The target is a DUF952 domain-containing protein.

Target sequence: MPPILHLTRTGPWNDAQGTGVYPVPGPDPFIHCCHPRQLAGVVERFYPAPNNDVLVLTVDPDGLRFVVERAVDVGDDFPHLYGELPVDAVTDVRPLAVALADAEFADDEDDED

Starting binder sequence: SERLKRAFRRIFRVYGIDPENAAEGLKKFKENLKEHENFFKRFKDKKEVIDALKEVLEEILGESKDEEARKALEKFLEKDMKEVEKFIRKVQ

Predicted complex (target, then binder):
């Protein structure tokens, strides 16, 4: 399974670290996530530059209810987390610029065939 | 390396660095170099990383017609790049 990423900002992430959970932000009843190959497109559509205060969380899906659902307006399938995100499930936190640069090299790790 | 150049173009887009607007973004990129430390660690050949960074800056400068953006890019390449190179070479 490719890595699962969630985009947030410093404020909400700091709040979550204080309470132990990252809440569903709304209005959708799930937390929006994506895979590395989808990251650039999500940023272009929803996080206009300058956006250097955006953080990318890497999420361990074990024990979490992820449902892959089609975003009709995009024509692609995205992982949606139904429920809160425990801070303990976040395995990495990167500034957006770092995560986008890393995504250029993600294929090296996934090319196992 | 085209992948390195694409990575830097993505980084610069986040900071709002483009042919029409560069001054604030370049300042923020320099101030946040430490955040990119793990990215720079991926590469044993720091010269390749530094060359790609310079090439992207020079591409943006070559496309720029905005006087303030051009001045910021030229200043960065002439003065700030030495500190940036030093940081990149120091990363293990």
């Amino acid at each position: 399974m490719p890595p699962i990423l969630h985009l947030t900002r410093t404020g909400p992430w700091n709040d979550a670290q204080g309470t132990g959970v990252y809440p569903v932000p709304g209005p959708d009843p799930f937390i929006h996530c994506c895979h590395p190959r989808q990251l650039a497109g999500v940023v272009e559509r929803f996080y206009p530059a300058p956006n250097n205060d955006v953080l990318v969380l890497t999420v361990d899906p074990d024990g979490l209810r992820f449902v892959v659902e089609r975003a009709v307006d995009v024509g692609d399938d995205f992982p949606h987390l139904y429920g809160e995100l425990p801070v303990d499930a976040v395995t990495d936190v990167r500034p957006l610029a770092v995560a986008l640069a890393d995504a250029e090299f993600a294929d090296d790790e996934d090319d196992e065939d | 390396s085209e992948r390195l150049k694409r990575a830097f173009r993505r980084i610069f887009r986040v900071y709002g660095i483009d042919p029409e607007n560069a001054a604030e973004g370049l300042k923020k990129f320099k101030e946040n170099l430490k955040e990119h430390e793990n990215f720079f660690k991926r590469f044993k050949d720091k010269k390749e990383v530094i060359d790609a960074l310079k090439e992207v800056l020079e591409e943006i400068l070559g496309e720029s017609k905005d006087e303030e953006a051009r001045k910021a890019l030229e200043k960065f390449l002439e003065k700030d790049m030495k500190e940036v190179e030093k940081f990149i070479r120091k990363v293990q």

All structures and binding changes described here are computational predictions, and none has been confirmed by measurement.

The first candidate, R3E+K28Y, is predicted to weaken binding relative to the starting design. R3, in the binder's first helix, lies against target F105 and forms a salt bridge with target D108. Glutamate keeps the F105 contact but loses the bridge, plausibly because the charges now repel. In the second helix, Y28 only grazes target N52, as the lysine did, while binder V14 and Y15 lose their packing against N52. Either substitution could be responsible. The starting design remains the template, the best design so far and the basis for the next candidate.

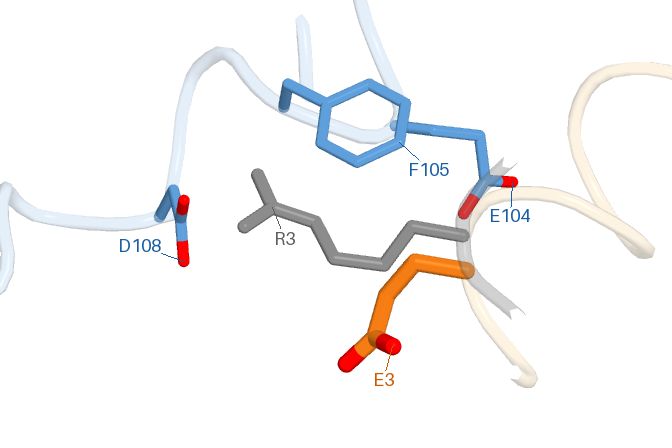
R3E beside target E104, F105 and D108, with the old side chain in gray, the new one in orange and target residues in blue. These views use one predicted model apiece and draw its polar contacts as dashes; the description keeps to bonds found in a majority of the models.

R13A is predicted to be neutral and is not kept. The first-helix arginine only brushes target A49, and alanine makes no lasting contact. Binder R10 loses its hydrogen bond to the backbone of target L100, and binder V14 loses its backbone hydrogen bond and packing with target N51, apparently at little cost.

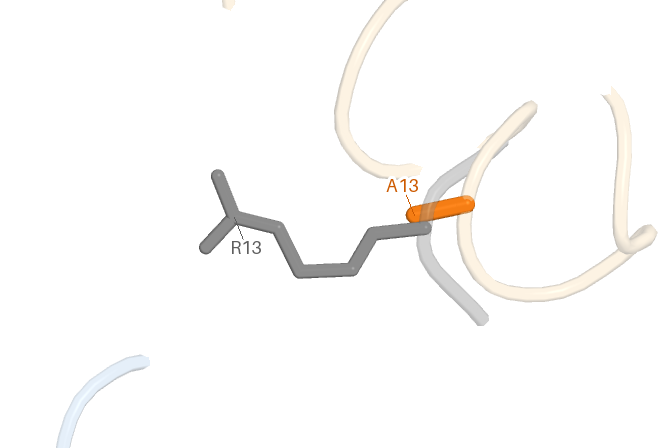
R13A, with no target residue close enough to be drawn.

F12L+K28L is predicted to strengthen binding and becomes the template. The contacts do not explain why. Position 12, in the first helix, has no steady target contact before or after, position 28 still only skims target N52, and binder R10 loses its hydrogen bond to target L100. The leucines may help the binder's helices settle together, but neither can be credited alone.

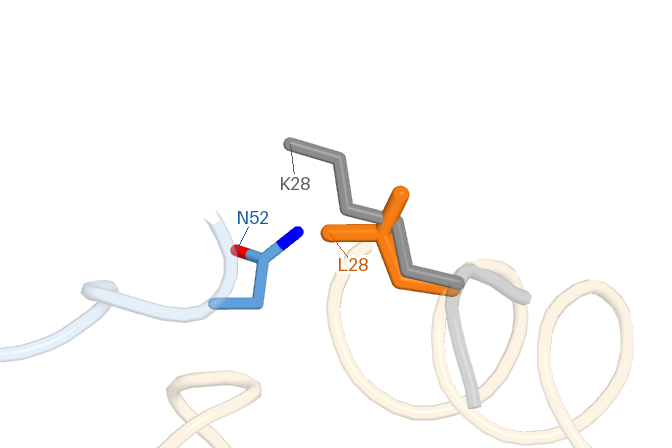
K28L beside target N52.

With R3Y+I11Y, predicted affinity is much lower. Y3 retains target F105 and adds packing and a hydrogen bond to the backbone of target D108. Further along the first helix, I11 sits against target A97 and A101, whereas Y11 meets A97 and V98. Binder A7 gains target F105, but the second helix gives ground: E35, H36 and F39 lose target P95, A97 and F105, respectively. A tyrosine may be too bulky for the space over the target's alanines, though its effect is not isolated.

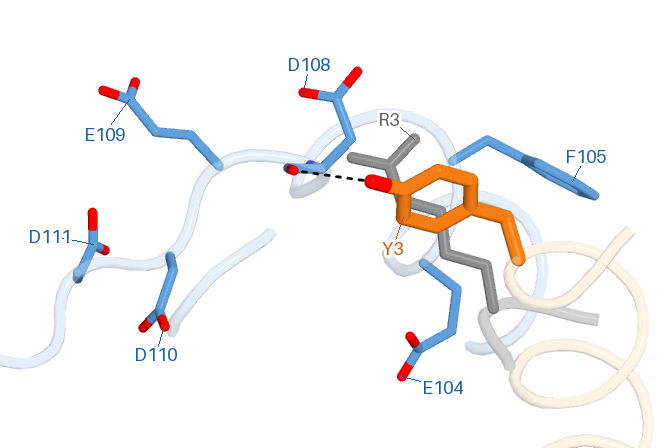
R3Y near target E104, F105 and the acidic stretch from D108 to D111.

V14I is predicted to diminish binding sharply. In the template, this first-helix valine nestles between the target's N51–N52 loop and its helical residues L96 and A97, with a backbone-to-backbone hydrogen bond to N51. With isoleucine, the binder cannot be placed reliably on the target. That a single added methylene does this suggests a very tight fit.

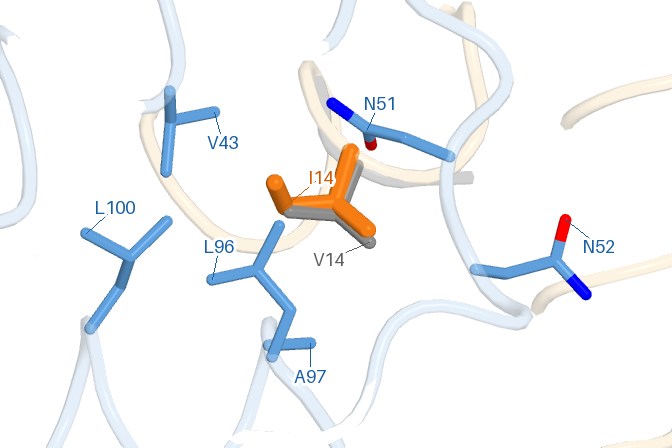
V14I among target N51, N52, L96, A97 and L100.

R3V+A7E brings a large predicted loss. The modelled complex is too uncertain to read new contacts from. In the template, R3 rests on target F105, and A7, one helical turn along, sits against target A101 and E104. A glutamate there would plausibly crowd the target helix and repel E104, although losing the arginine may also contribute.

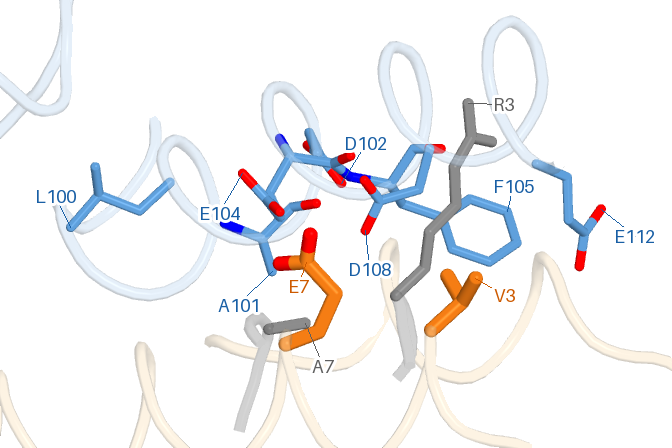
R3V+A7E facing target A101, E104, F105 and D108.

R10V+E48K leaves predicted affinity about the same, and the template stands. In the first helix, V10 keeps the arginine's contact with target L100 but gives up its packing and salt bridge with target E104. In the third helix, where E48 had no steady partner, K48 forms a salt bridge with target D113. The changes may offset each other, or each may matter little.

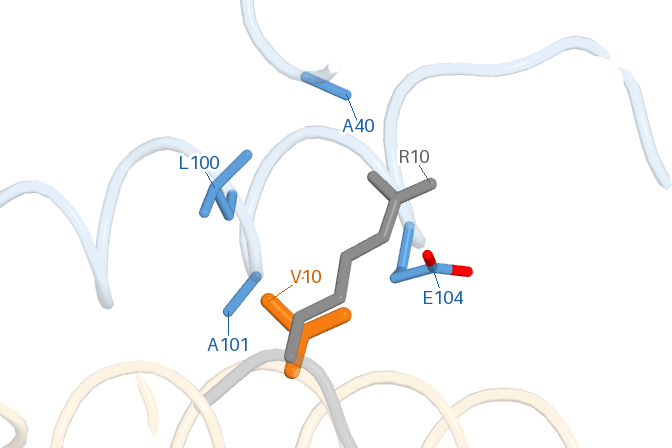
R10V near target A40, L100, A101 and E104.

L4Y+R6F is predicted to be strongly deleterious. In the template's first helix, L4 leans on target F105, while R6 lies along target E104 and pairs with its charge. The candidate has no dependable bound arrangement. Extra bulk at position 4 and the missing charge at position 6 are both possible causes.

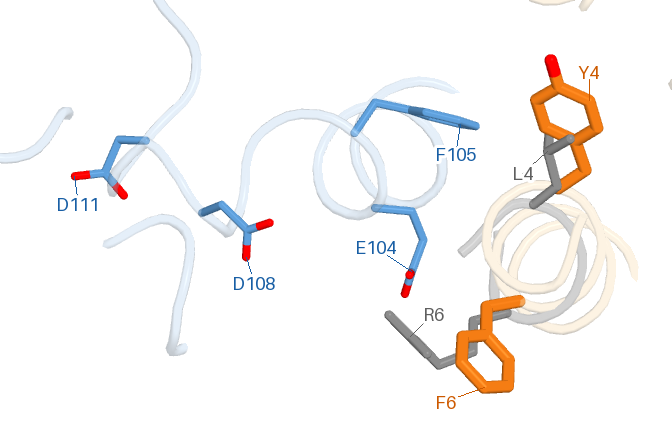
L4Y+R6F near target E104, F105, D108 and D111.

S1N+V14A is predicted to weaken binding greatly. The binder's N-terminal residue makes no steady target contact in either form. A14 hydrogen-bonds through its backbone to target N51 and N52, but packs only against A97, giving up the valine's packing with N51, N52 and L96. An underfilled site is the likelier explanation, though S1N cannot be excluded.

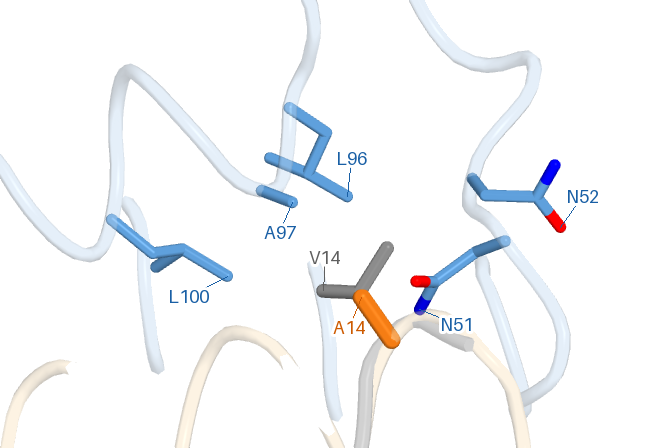
V14A among target N51, N52, L96, A97 and L100.

H36F is predicted to boost binding substantially and joins F12L+K28L in the template. This second-helix position covers target A97 and V98 both before and after. With the partners unchanged, the likely difference is chemical: a nonpolar ring suits alanine and valine better than histidine, whose polar nitrogens are costly to shield from water.

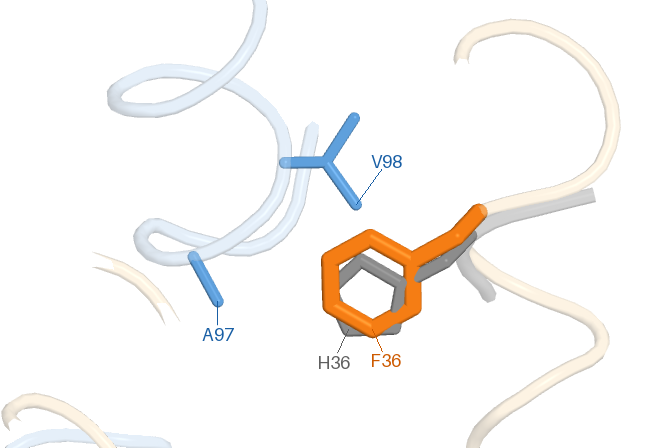
H36F against target A97 and V98.

For V14L, predicted affinity is far lower than for the new template. Leucine keeps target L96, A97 and the backbone bond to N51, and reaches L100. However, it loses the valine's hydrogen bond and packing with target N52, and binder Y15 loses N52 too. The longer side chain seems to push the binder off the loop, so hydrophobicity alone appears insufficient here.

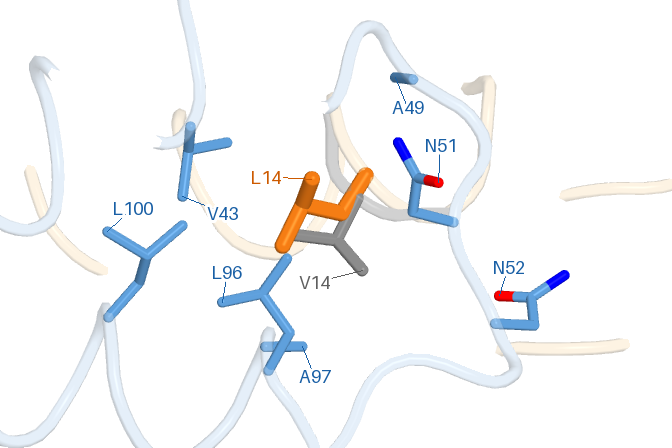
V14L among target N51, N52, L96, A97 and L100.

V14W+E35W gives a large predicted loss. No trustworthy placement of the binder emerges. Tryptophan is probably too large for the valine's place between target N52, L96 and A97, in line with isoleucine and leucine. The effect of replacing E35, which touches target P95 from the second helix, cannot be separated out.

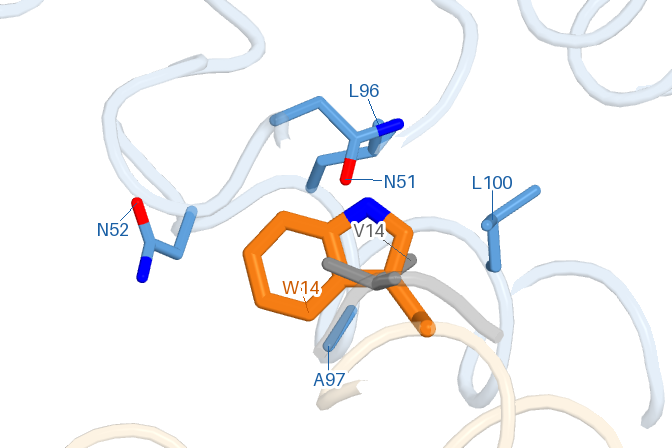
V14W among target N51, N52, L96, A97 and L100.

R6Y+V14A is predicted to diminish binding severely. Y6 still lies against target E104 but cannot form the arginine's salt bridge. A14 keeps the backbone bonds to target N51 and N52 while losing packing with N52 and L96. Both candidates containing V14A fare poorly, which suggests that backbone bonding cannot replace side-chain fit, although each carries another substitution.

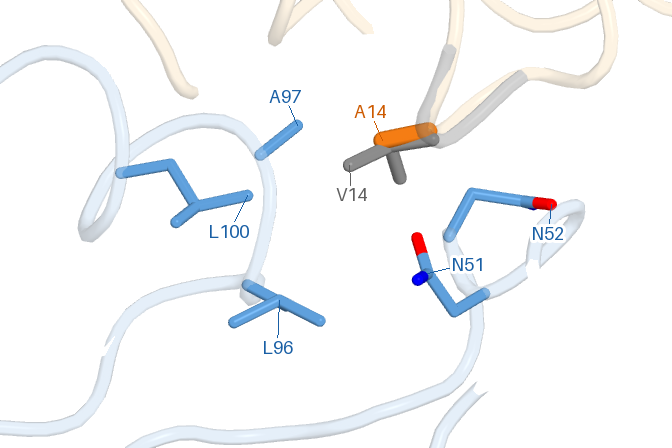
V14A with target N51, N52, L96, A97 and L100.

L4V makes little difference to predicted affinity and is not adopted. The shorter valine hardly reaches target F105, while binder R42, in the second helix, gains contact with that ring. Close packing from position 4 may be dispensable when neighbours cover F105.

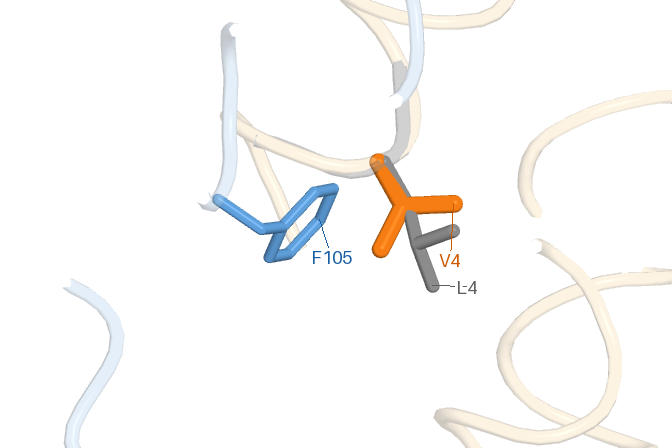
L4V beside target F105.

L28S is predicted to be deleterious. Serine, like leucine, makes only glancing contact with target N52, but binder V14 loses its backbone bond to N52 and binder Y15 loses target A97. The leucine therefore seems to act indirectly, perhaps by holding that part of the first helix in position.

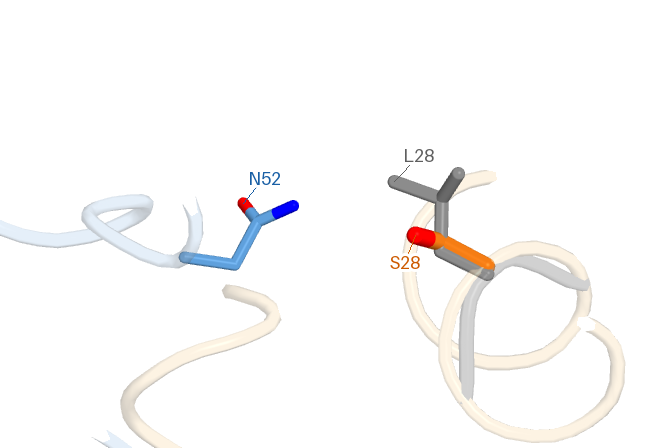
L28S beside target N52.

F36W+F39L is predicted to weaken binding drastically. In the template, F36 covers target A97 and V98, and F39, a turn further along the second helix, covers target A101 and F105. The candidate's complex cannot be modelled with confidence. Tryptophan may overfill one site or leucine underfill the other, and the pair does not distinguish these.

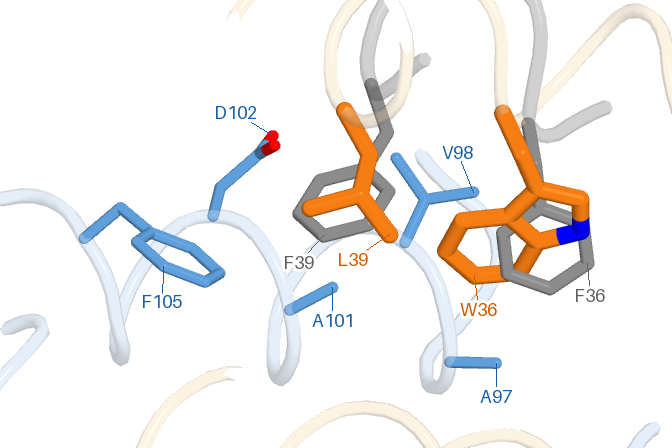
F36W+F39L facing target A97, V98, A101, D102 and F105.

F36V is predicted to be neutral, so the template keeps phenylalanine. Valine loses target A97 and scarcely meets V98. Binder V14 also loses its backbone bond to target N52, and binder Y15 loses target A97. In possible compensation, binder L28 settles against target P50 and N52, and binder E35 hydrogen-bonds to N52. Since valine roughly matches phenylalanine, nonpolar character may matter more here than an aromatic ring.

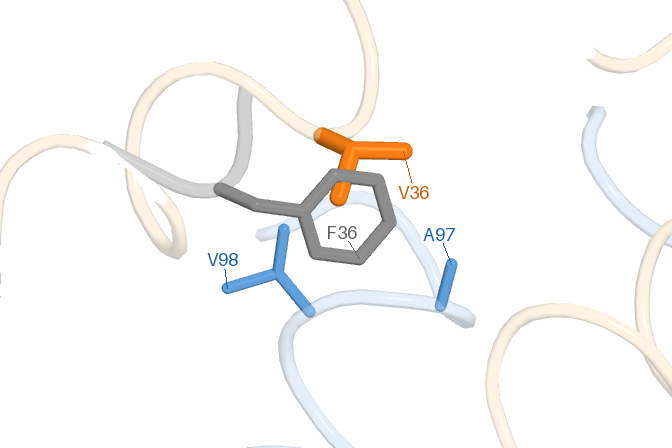
F36V beside target A97 and V98.

The best design overall carries F12L+K28L+H36F. Its predicted affinity is much higher than that of the starting design, and its interface is modelled with confidence.

Final binder sequence: SERLKRAFRRILRVYGIDPENAAEGLKLFKENLKEFENFFKRFKDKKEVIDALKEVLEEILGESKDEEARKALEKFLEKDMKEVEKFIRKVQ

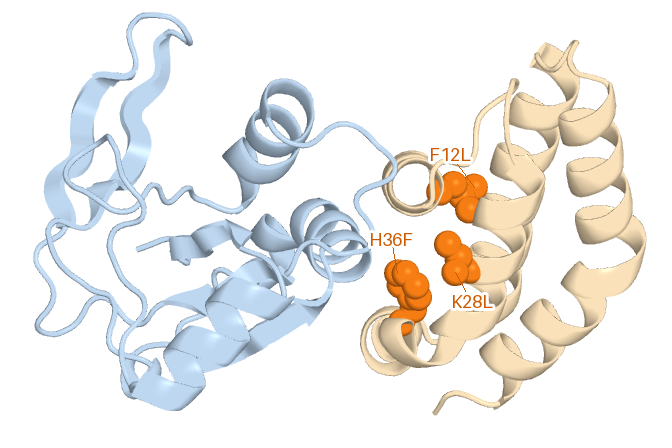
The final complex, with the target in pale blue, the binder in pale orange and the side chains that differ from the start as orange spheres.

The predictions favor a binder that lays two helices over the target's nonpolar strip of L96, A97, V98, L100, A101 and F105 while holding the N51–N52 loop. The clearest preference is valine at binder position 14, which fills the space between loop and helix while its backbone bonds to the loop, with Y15 alongside. Binder position 36 favors a nonpolar side chain, phenylalanine or valine, over histidine. Leucine is preferred to serine at position 28, probably as a support. The best design also keeps small A7 and aliphatic I11 against the target's alanines, F39 and F43 around target F105, and R3, R6, R10 and R42 paired with the target's acidic D102, E104, D108 and E109, although none of these binder residues is tested alone.

The main thing to avoid is resizing binder position 14, even to isoleucine or leucine. Paired substitutions also argue, less directly, against acidic residues at binder positions 3 and 7, aromatic residues at 4, 6 and 11, and tryptophan at 36 combined with leucine at 39. R13A, L4V and R10V+E48K mark where the binder can vary with little predicted change in binding.